# Antibody mutations against a carrier domain-containing protein

A greasy surface bordered by acids poses a chemical problem: a binder must cover the hydrocarbon without stranding carboxylates away from water. The target, a carrier domain-containing protein from Eubacteriales, presents such a site, largely on helices.

Target sequence: MNTFVLDFIEKNNLVKINSIDESLFLKGKIQQSFFMYLIIEIEDKYGISFEDEELVIENFDTIQLIESMVICKLEKS

Starting antibody Fv: VH: EVQLVESGGVLVKPGGSLKLSCAASGFTFSEYWMSWVRQTPEKRLEWVATINKNGKNTYYTDDVKGRFTVSRDNARNNLFLQMSHLRSEDTGIYYCSRGGSFYSLSFWGRGTTLTVSS VL: DIQMTQSPTSLSVSVGETVTITCRISENRVFLFAWYQQKEGKSPQLLVYAVDNLADGVPSRFSGSGSGTQYSLKINSLQSEDFGNYYCQHRYRSLSTFGGGTKVEIK

The predicted pose of the binder on its target:
Amino acid sequence: MNTFVLDFIEKNNLVKINSIDESLFLKGKIQQSFFMYLIIEIEDKYGISFEDEELVIENFDTIQLIESMVICKLEKS
Amino acid sequence: EVQLVESGGVLVKPGGSLKLSCAASGFTFSEYWMSWVRQTPEKRLEWVATINKNGKNTYYTDDVKGRFTVSRDNARNNLFLQMSHLRSEDTGIYYCSRGGSFYSLSFWGRGTTLTVSS
Amino acid sequence: DIQMTQSPTSLSVSVGETVTITCRISENRVFLFAWYQQKEGKSPQLLVYAVDNLADGVPSRFSGSGSGTQYSLKINSLQSEDFGNYYCQHRYRSLSTFGGGTKVEIK
């Protein structure tokens, strides 16, 4: 789980993420246009569906937040 | 060289069924999401369907849900669109397209023409 | 219920002029956004992906921009080979929609 999301982000943005708490989008490390690309890949990979209200950049701005969102959806599915 | 060749487009009466094919070559087919896009006689483009790399997940525009099924054969490098309950509004040129970076449609075939008419 | 309007529907312009085509979307979200060119009798070709990235082989006179509810394609110093139809496309989750198109023709 952690390896897929981390690898996808690092490969597609040519960056190194130094901690699970590091800001991805809000401080400009990664272009915000990548956000929806990430969402589609996550939903497809894990077979989950986020609510439209959850799809705000602030909810996905760190590896830790992304993993928490995915785990929550998997437990409720 | 990358090639996408659509086939199967013909004249069909309303209510009929038809299966379109797209033969892919020049790239590793199973590594790409694939899409069907149609172009109406008025030159409008309409996204029809998308299928993920392994074919497990499929996505459709609302207008075709329940009538069209996209599928793929990764062993033979083929993409398919099974269509049923065809309407005159389904008339157009059907393109198969390879998904590229950020799911953009990076390569398009030449298209195959479907006409739905009495 | 996301609506998208592409404008203008057509342009009559001369070689060397600068052209801007705009797509407006009824909802303020983060979209995947692309632009395509279609010349008469040909299939569409990708010009711009992820709002502002040029596809391979696309001349630098093309550029994309935008965010939220408005996205634009700009053609600086239009060339004779640039006449044709242009389409925007957005994707939000499983939904994808094309704009109505813009015909760019010689004045």
């Amino acid at each position: 789980m952690n390896t897929f999301v981390l690898d996808f982000i690092e490969k597609n943005n040519l960056v190194k993420i130094n901690s699970i708490d590091e800001s991805l989008f809000l401080k400009g490390k990664i272009q915000q246009s990548f956000f929806m690309y990430l969402i589609i890949e996550i939903e497809d990979k894990y077979g989950i569906s986020f609510e439209d209200e959850e799809l705000v950049i602030e909810n996905f701005d760190t590896i830790q937040l992304i993993e928490s969102m995915v785990i929550c959806k998997l437990e409720k599915s | 060289e990358v090639q996408l060749v659509e086939s199967g487009g013909v004249l069909v009466k309303p209510g009929g069924s038809l299966k379109l094919s797209c033969a892919a070559s020049g790239f590793t087919f199973s590594e790409y999401w694939m899409s069907w896009v149609r172009q109406t006689p008025e030159k409008r483009l309409e996204w029809v369907a998308t299928i993920n790399k392994n074919g497990k997940n499929t996505y459709y525009t609302d207008d075709v849900k329940g009538r069209f099924t996209v599928s793929r054969d990764n062993a033979r490098n083929n993409l398919f669109l099974q269509m049923s309950h065809l309407r005159s509004e389904d008339t157009g040129i059907y393109y198969c397209s390879r998904g590229g970076s950020f799911y953009s449609l990076s390569f398009w075939g030449r298209g195959t023409t479907l006409t739905v008419s009495s | 219920d996301i609506q998208m309007t592409q404008s203008p529907t057509s342009l009559s312009v001369s070689v060397g002029e600068t052209v801007t085509i705009t797509c407006r979307i009824s909802e303020n979200r983060v979209f995947l956004f692309a632009w395509y060119q279609q010349k008469e009798g040909k299939s569409p070709q990708l010009l711009v992906y992820a709002v502002d990235n040029l596809a391979d082989g696309v001349p630098s006179r093309f550029s994309g921009s935008g965010s939220g509810t408005q996205y634009s394609l700009k053609i600086n110093s239009l060339q004779s080979e640039d006449f044709g139809n242009y389409y925007c496309q957005h994707r939000y989750r499983s939904l994808s929609t094309f704009g109505g198109g813009t015909k760019v023709e010689i004045k």

Binder residues are marked HC (heavy chain) or LC (light chain) and numbered sequentially along each; unmarked residues are the target's. Nothing here was made or assayed, so all structures and binding effects are predictions. Each step mutates the reference, the best design so far.

## Step 1: HC Y103H and LC R93Y

HC Tyr103 lies against Tyr37 and Ile40 and hydrogen-bonds to Glu41. LC Arg93 pairs with Glu43 and Asp52, hydrogen-bonds to Ser49 and the Phe50 backbone, and touches Met36 and Leu55. The variant is predicted to bind far more weakly. It cannot be reliably placed, perhaps because the two acids lose their cation.

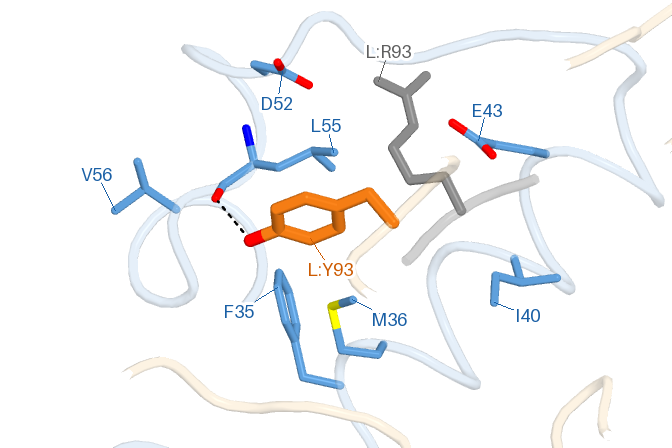
LC R93Y near Glu43 and Asp52, with the old side chain gray, the new one orange and target residues blue. Here and below, any dashes link polar atoms that lie close in one sampled model; a bond that most other predictions lack is treated as absent in the text.

## Step 2: HC F102R and LC L32P

HC Phe102 rests on Phe34 and Tyr37, LC Leu32 on Met36 and Tyr37. Replacing both is predicted to weaken binding greatly. The docking becomes uncertain; arginine may suit this greasy patch poorly, and proline could distort its loop.

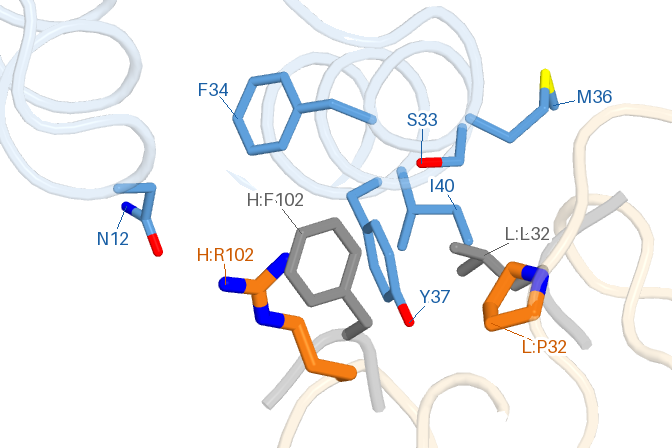
HC F102R and LC L32P near Phe34, Met36 and Tyr37.

## Step 3: HC N57D and HC Y103G

HC Asn57 hydrogen-bonds to the side chain and backbone of Asp44, while HC Tyr103 covers Tyr37, Ile40 and Glu41. This design is expected to be a much weaker binder. No dependable complex emerges. Aspartate plausibly repels Asp44, and glycine leaves nothing to cover the helix.

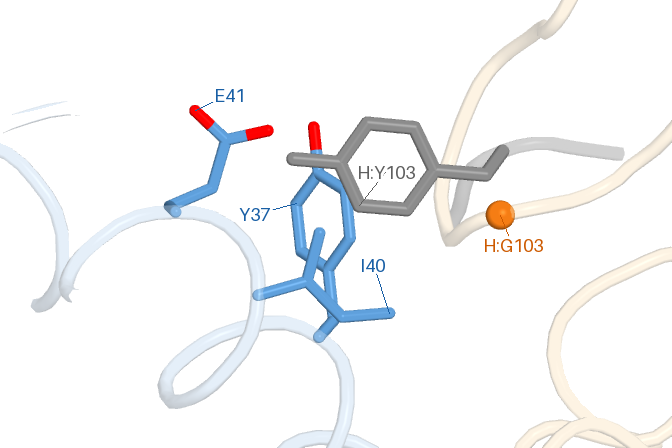
HC Y103G beside Tyr37, Ile40 and Glu41.

## Step 4: HC K56T and LC Y92R

HC Lys56 has no lasting contact; LC Tyr92 touches Met36 and hydrogen-bonds to Asp52. The result is inferior by the score. LC Arg92 keeps Met36 and forms a salt bridge with Asp52, HC Thr56 stays unengaged, and HC Tyr59 loses its hydrogen bond to Asp44. An added ion pair evidently guarantees no gain.

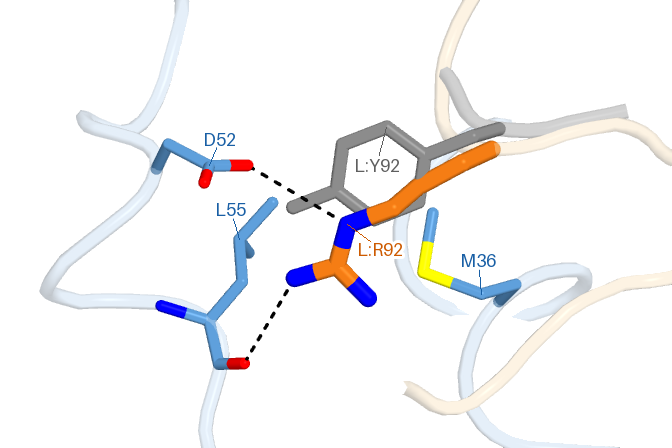
LC Y92R beside Met36, Asp52 and Leu55.

## Step 5: HC N52R and LC L32I

HC Asn52 sits against Asp44 and hydrogen-bonds to it; LC Leu32 meets Met36 and Tyr37. Binding is predicted to weaken sharply. LC Ile32 keeps both neighbors and HC Arg52 bridges Glu41 and Asp44, but Asp44 loses its contact with HC Trp33 and its backbone bond to HC Asn57. The long arginine may crowd this cluster.

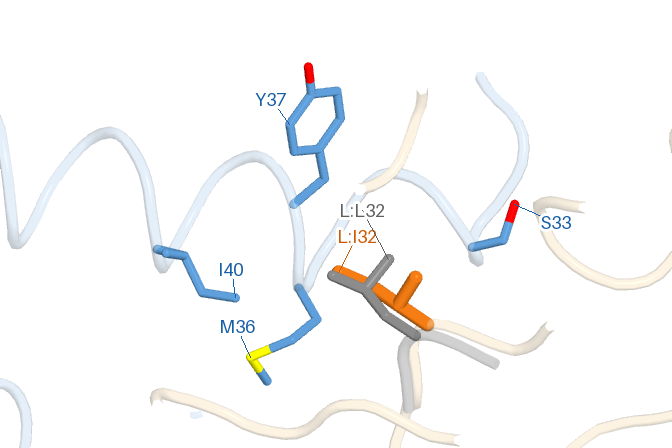
LC L32I near Met36 and Tyr37.

## Step 6: HC W33Y and LC R29K

HC Trp33 leans on Ile40 and Asp44, and LC Arg29 grazes Asp52. The mutant is expected to be a weaker binder. HC Tyr33 holds no stable contact, perhaps lacking the indole's reach. LC Lys29 pairs with Asp52, which loses its hydrogen bond to LC Tyr92.

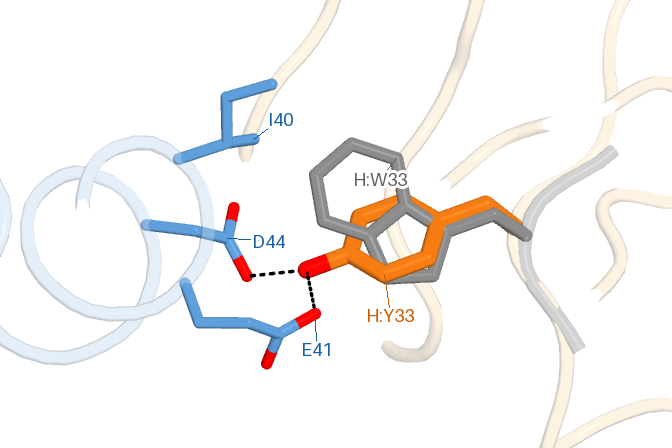
HC W33Y near Ile40, Glu41 and Asp44.

## Step 7: LC L32V and LC R91V

LC Leu32 contacts Met36 and Tyr37, and LC Arg91 contacts Ile40. Predicted binding is essentially unchanged, and the reference stays. LC Val32 reaches only Met36, while LC Val91 brushes Met36 and Ile40, suggesting that both positions tolerate trimming.

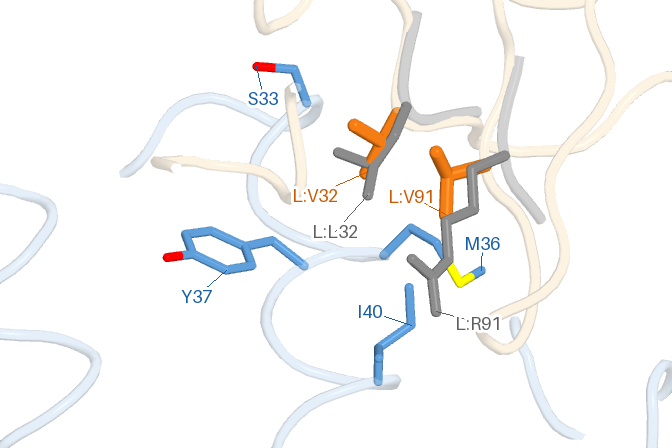
LC L32V and R91V near Met36, Tyr37 and Ile40.

## Step 8: HC F102Y and LC R93G

HC Phe102 covers Phe34 and Tyr37, while LC Arg93 engages Glu43, Ser49, Phe50 and Asp52. By the score, the variant is far inferior. Its placement is unresolved. Deleting a well-connected cation seems a likelier cause than adding a hydroxyl.

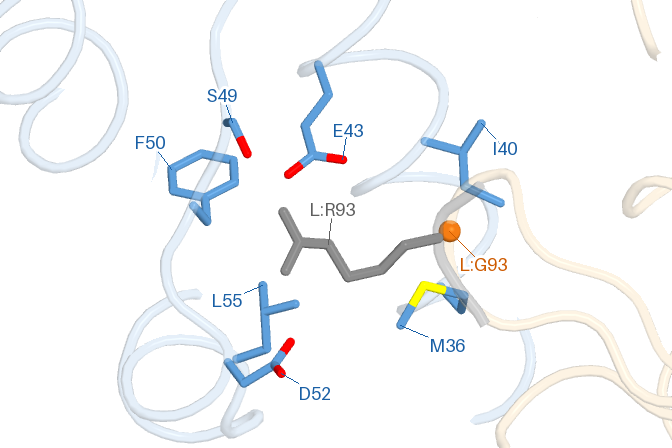
LC R93G, laid onto the earlier design's pose, near Glu43, Ser49, Phe50 and Asp52.

## Step 9: HC K53R and HC Y103L

HC Lys53 makes no persistent contact; HC Tyr103 touches Tyr37 and Ile40 and bonds to Glu41. The design is predicted to bind more tightly and becomes the reference. HC Leu103 retains the hydrophobic contacts but releases Glu41, which now forms a salt bridge with HC Arg53 and meets HC Trp33 through packing and a hydrogen bond. The acid probably benefits from a charged partner, though neither mutation is tested alone.

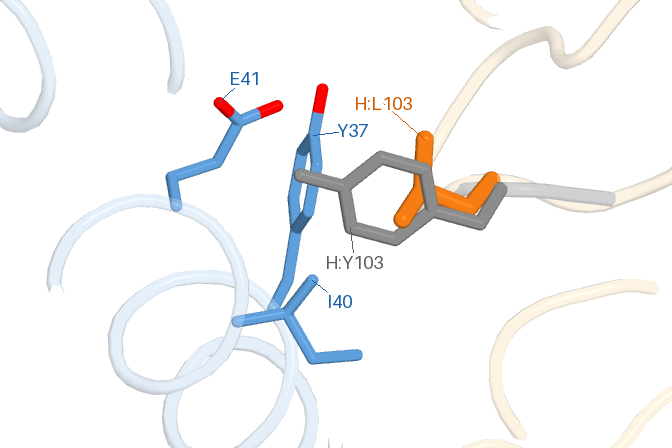
HC Y103L beside Tyr37, Ile40 and Glu41.

## Step 10: HC L103Y and LC V30I

HC Leu103 rests against Tyr37 and Ile40, LC Val30 against Phe35. The pair scores about level with the reference and is not kept. HC Tyr103 regains its Glu41 bond, HC Trp33 stops pressing against that acid, and LC Ile30 adds Ile57. Either residue seems acceptable at HC 103, hinting that HC Arg53 drives the preceding gain.

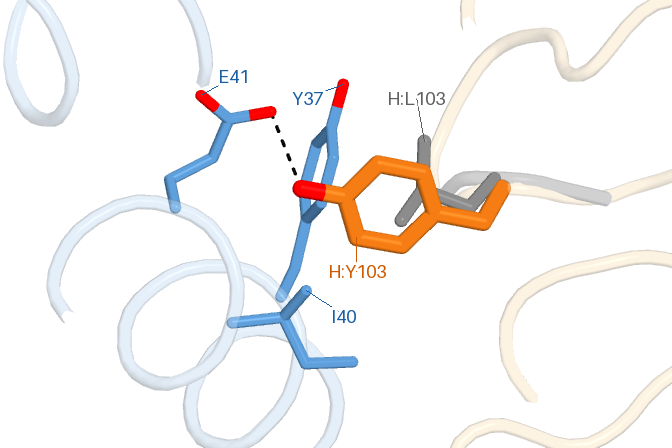
HC L103Y near Tyr37, Ile40 and Glu41.

## Step 11: HC N57R and LC S94Y

HC Asn57 touches Asp44 and bonds to it twice; LC Ser94 skims Ile40. No real change in affinity is predicted, so the reference stands. HC Arg57 shifts to Gly47 and the Glu43 backbone, and LC Tyr94 covers Ile40 and bonds to Glu43. Losses elsewhere, including the HC Tyr59 bond to Asp44 and a salt bridge from LC Arg29 to Asp52, may offset these gains.

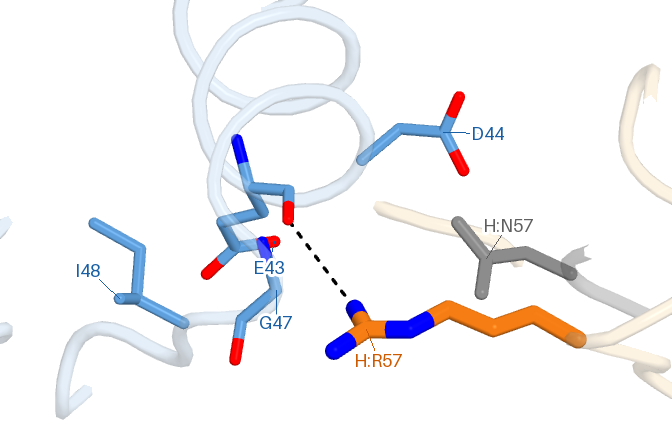
HC N57R near Glu43, Asp44 and Gly47.

## Step 12: LC L32W and LC Y92N

LC Leu32 and LC Tyr92 both contact Met36, the former also meeting Tyr37 and the latter Asp52. A far weaker binder is expected. No trustworthy arrangement is found; tryptophan may be too bulky here, and asparagine too small to cover Met36.

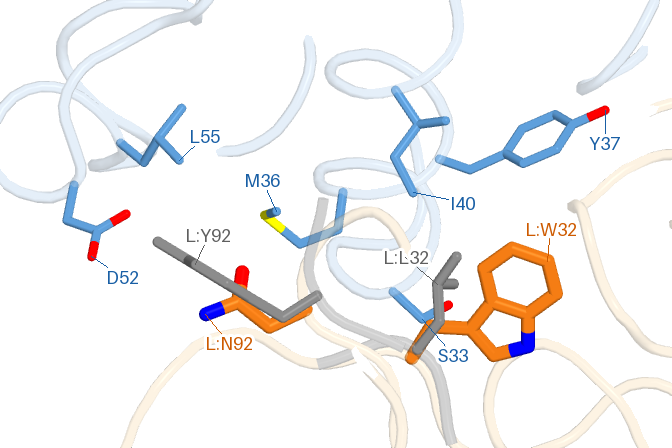
LC L32W and Y92N around Met36, Tyr37 and Asp52.

## Step 13: HC F102Y and LC R93K

HC Phe102 now lies against Ser33, Phe34 and Tyr37. LC Arg93 pairs with Glu43 and Asp52 and contacts Ser49, Phe50 and Leu55. These mutations are predicted to strengthen binding, and both enter the reference. HC Tyr102 keeps the same neighbors, LC Lys93 keeps all but Asp52, and LC Val30 gains Ile57, while two hydrogen bonds to Asp44 disappear. The contacts do not explain the gain, but the contrast with step 8 suggests that LC 93 needs a cation.

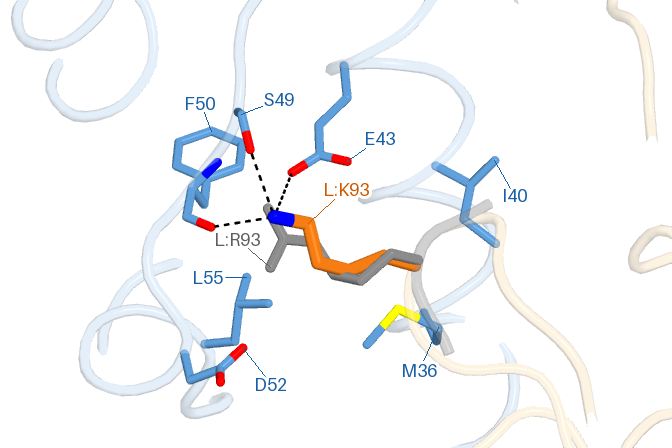
LC R93K near Glu43, Ser49, Phe50 and Asp52.

## Step 14: HC N57R and HC S101E

HC Asn57 retains one hydrogen bond to Asp44, and HC Ser101 has no regular partner. The variant is expected to bind about as well and is set aside. HC Arg57 moves to Gly47 and HC Glu101 finds no partner, so that bond appears dispensable.

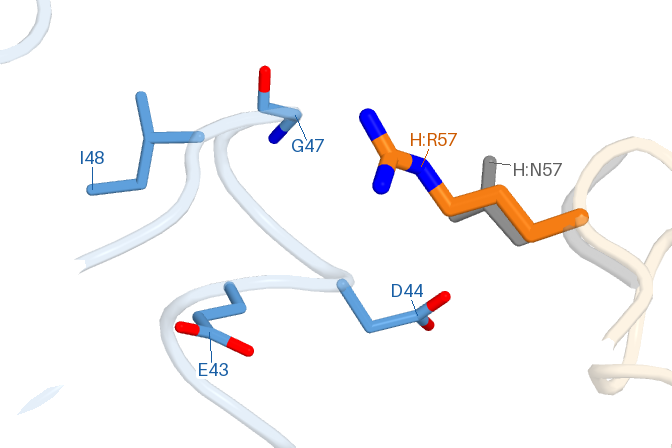
HC N57R beside Asp44 and Gly47.

## Step 15: HC L103Y and LC V30I

HC Leu103 touches Tyr37 and Ile40, while LC Val30 now reaches both Phe35 and Ile57. The score hardly moves, leaving the reference in place. LC Ile30 adds no new neighbor, and HC Tyr103 bonds to Glu41 as HC Trp33 lets go, apparently an even exchange.

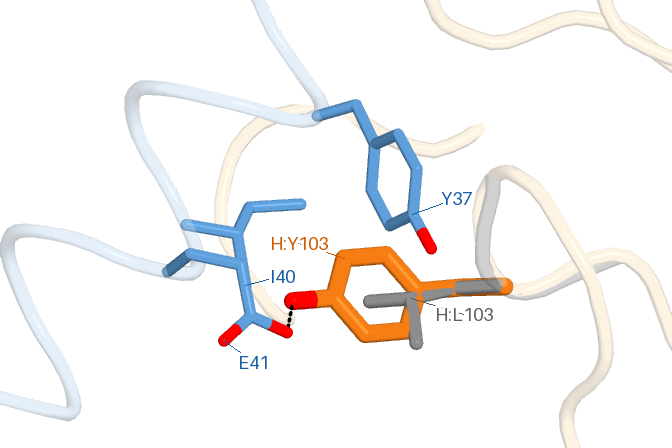
HC L103Y beside Tyr37, Ile40 and Glu41.

## Step 16: HC G100S and LC D52E

HC Gly100 only brushes Tyr37, as LC Asp52 does Gln31. Predicted affinity stays much the same, and neither mutation is retained. HC Ser100 has no stable contact, HC Trp33 settles against Glu41, and LC Glu52 hydrogen-bonds to Gln31, perhaps too peripherally to matter.

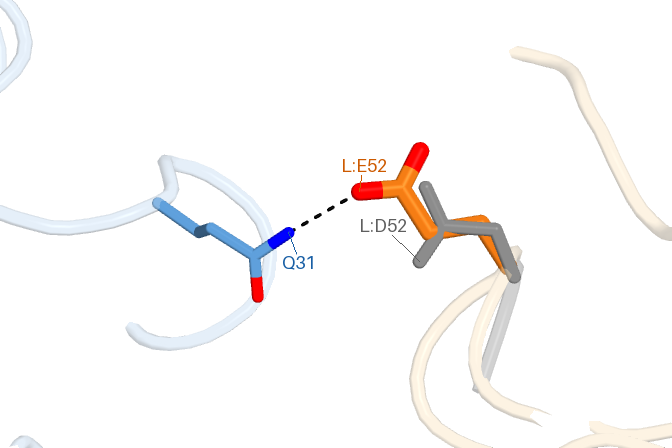
LC D52E near Gln31.

## What the target asks of a binder

The best design, from step 13, carries HC K53R, F102Y and Y103L with LC R93K. It has a confidently modelled interface and is predicted to bind far more tightly than the starting antibody.

Final sequence: VH: EVQLVESGGVLVKPGGSLKLSCAASGFTFSEYWMSWVRQTPEKRLEWVATINRNGKNTYYTDDVKGRFTVSRDNARNNLFLQMSHLRSEDTGIYYCSRGGSYLSLSFWGRGTTLTVSS VL: DIQMTQSPTSLSVSVGETVTITCRISENRVFLFAWYQQKEGKSPQLLVYAVDNLADGVPSRFSGSGSGTQYSLKINSLQSEDFGNYYCQHRYKSLSTFGGGTKVEIK

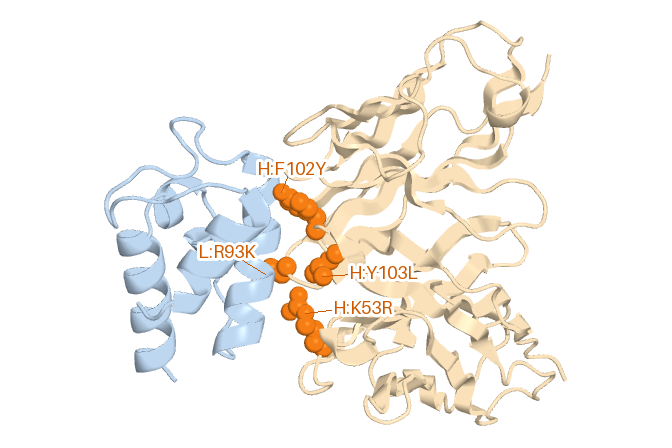
The final complex, with the target pale blue, the binder pale orange and side chains that differ from the start as orange spheres.

Over the hydrophobic stretch from Phe34 to Ile40, the predictions favor an aromatic ring at HC 102, leucine or tyrosine at HC 103, and modest aliphatic residues at LC 30 and 32. Along the acidic border they favor arginine at HC 53 for Glu41, lysine or arginine at LC 93 for Glu43, and tyrosine at LC 92 for Met36 and Asp52. Tryptophan at HC 33 and a compact asparagine at HC 52 suit Asp44.

Because the mutations come in pairs, the warnings are inferences. The predictions argue against removing the LC 93 cation, putting arginine at HC 52 or 102, placing an acid beside Asp44, shrinking HC 103 to glycine, or introducing proline or tryptophan at LC 32. New salt bridges appear useful only where the surrounding contacts survive.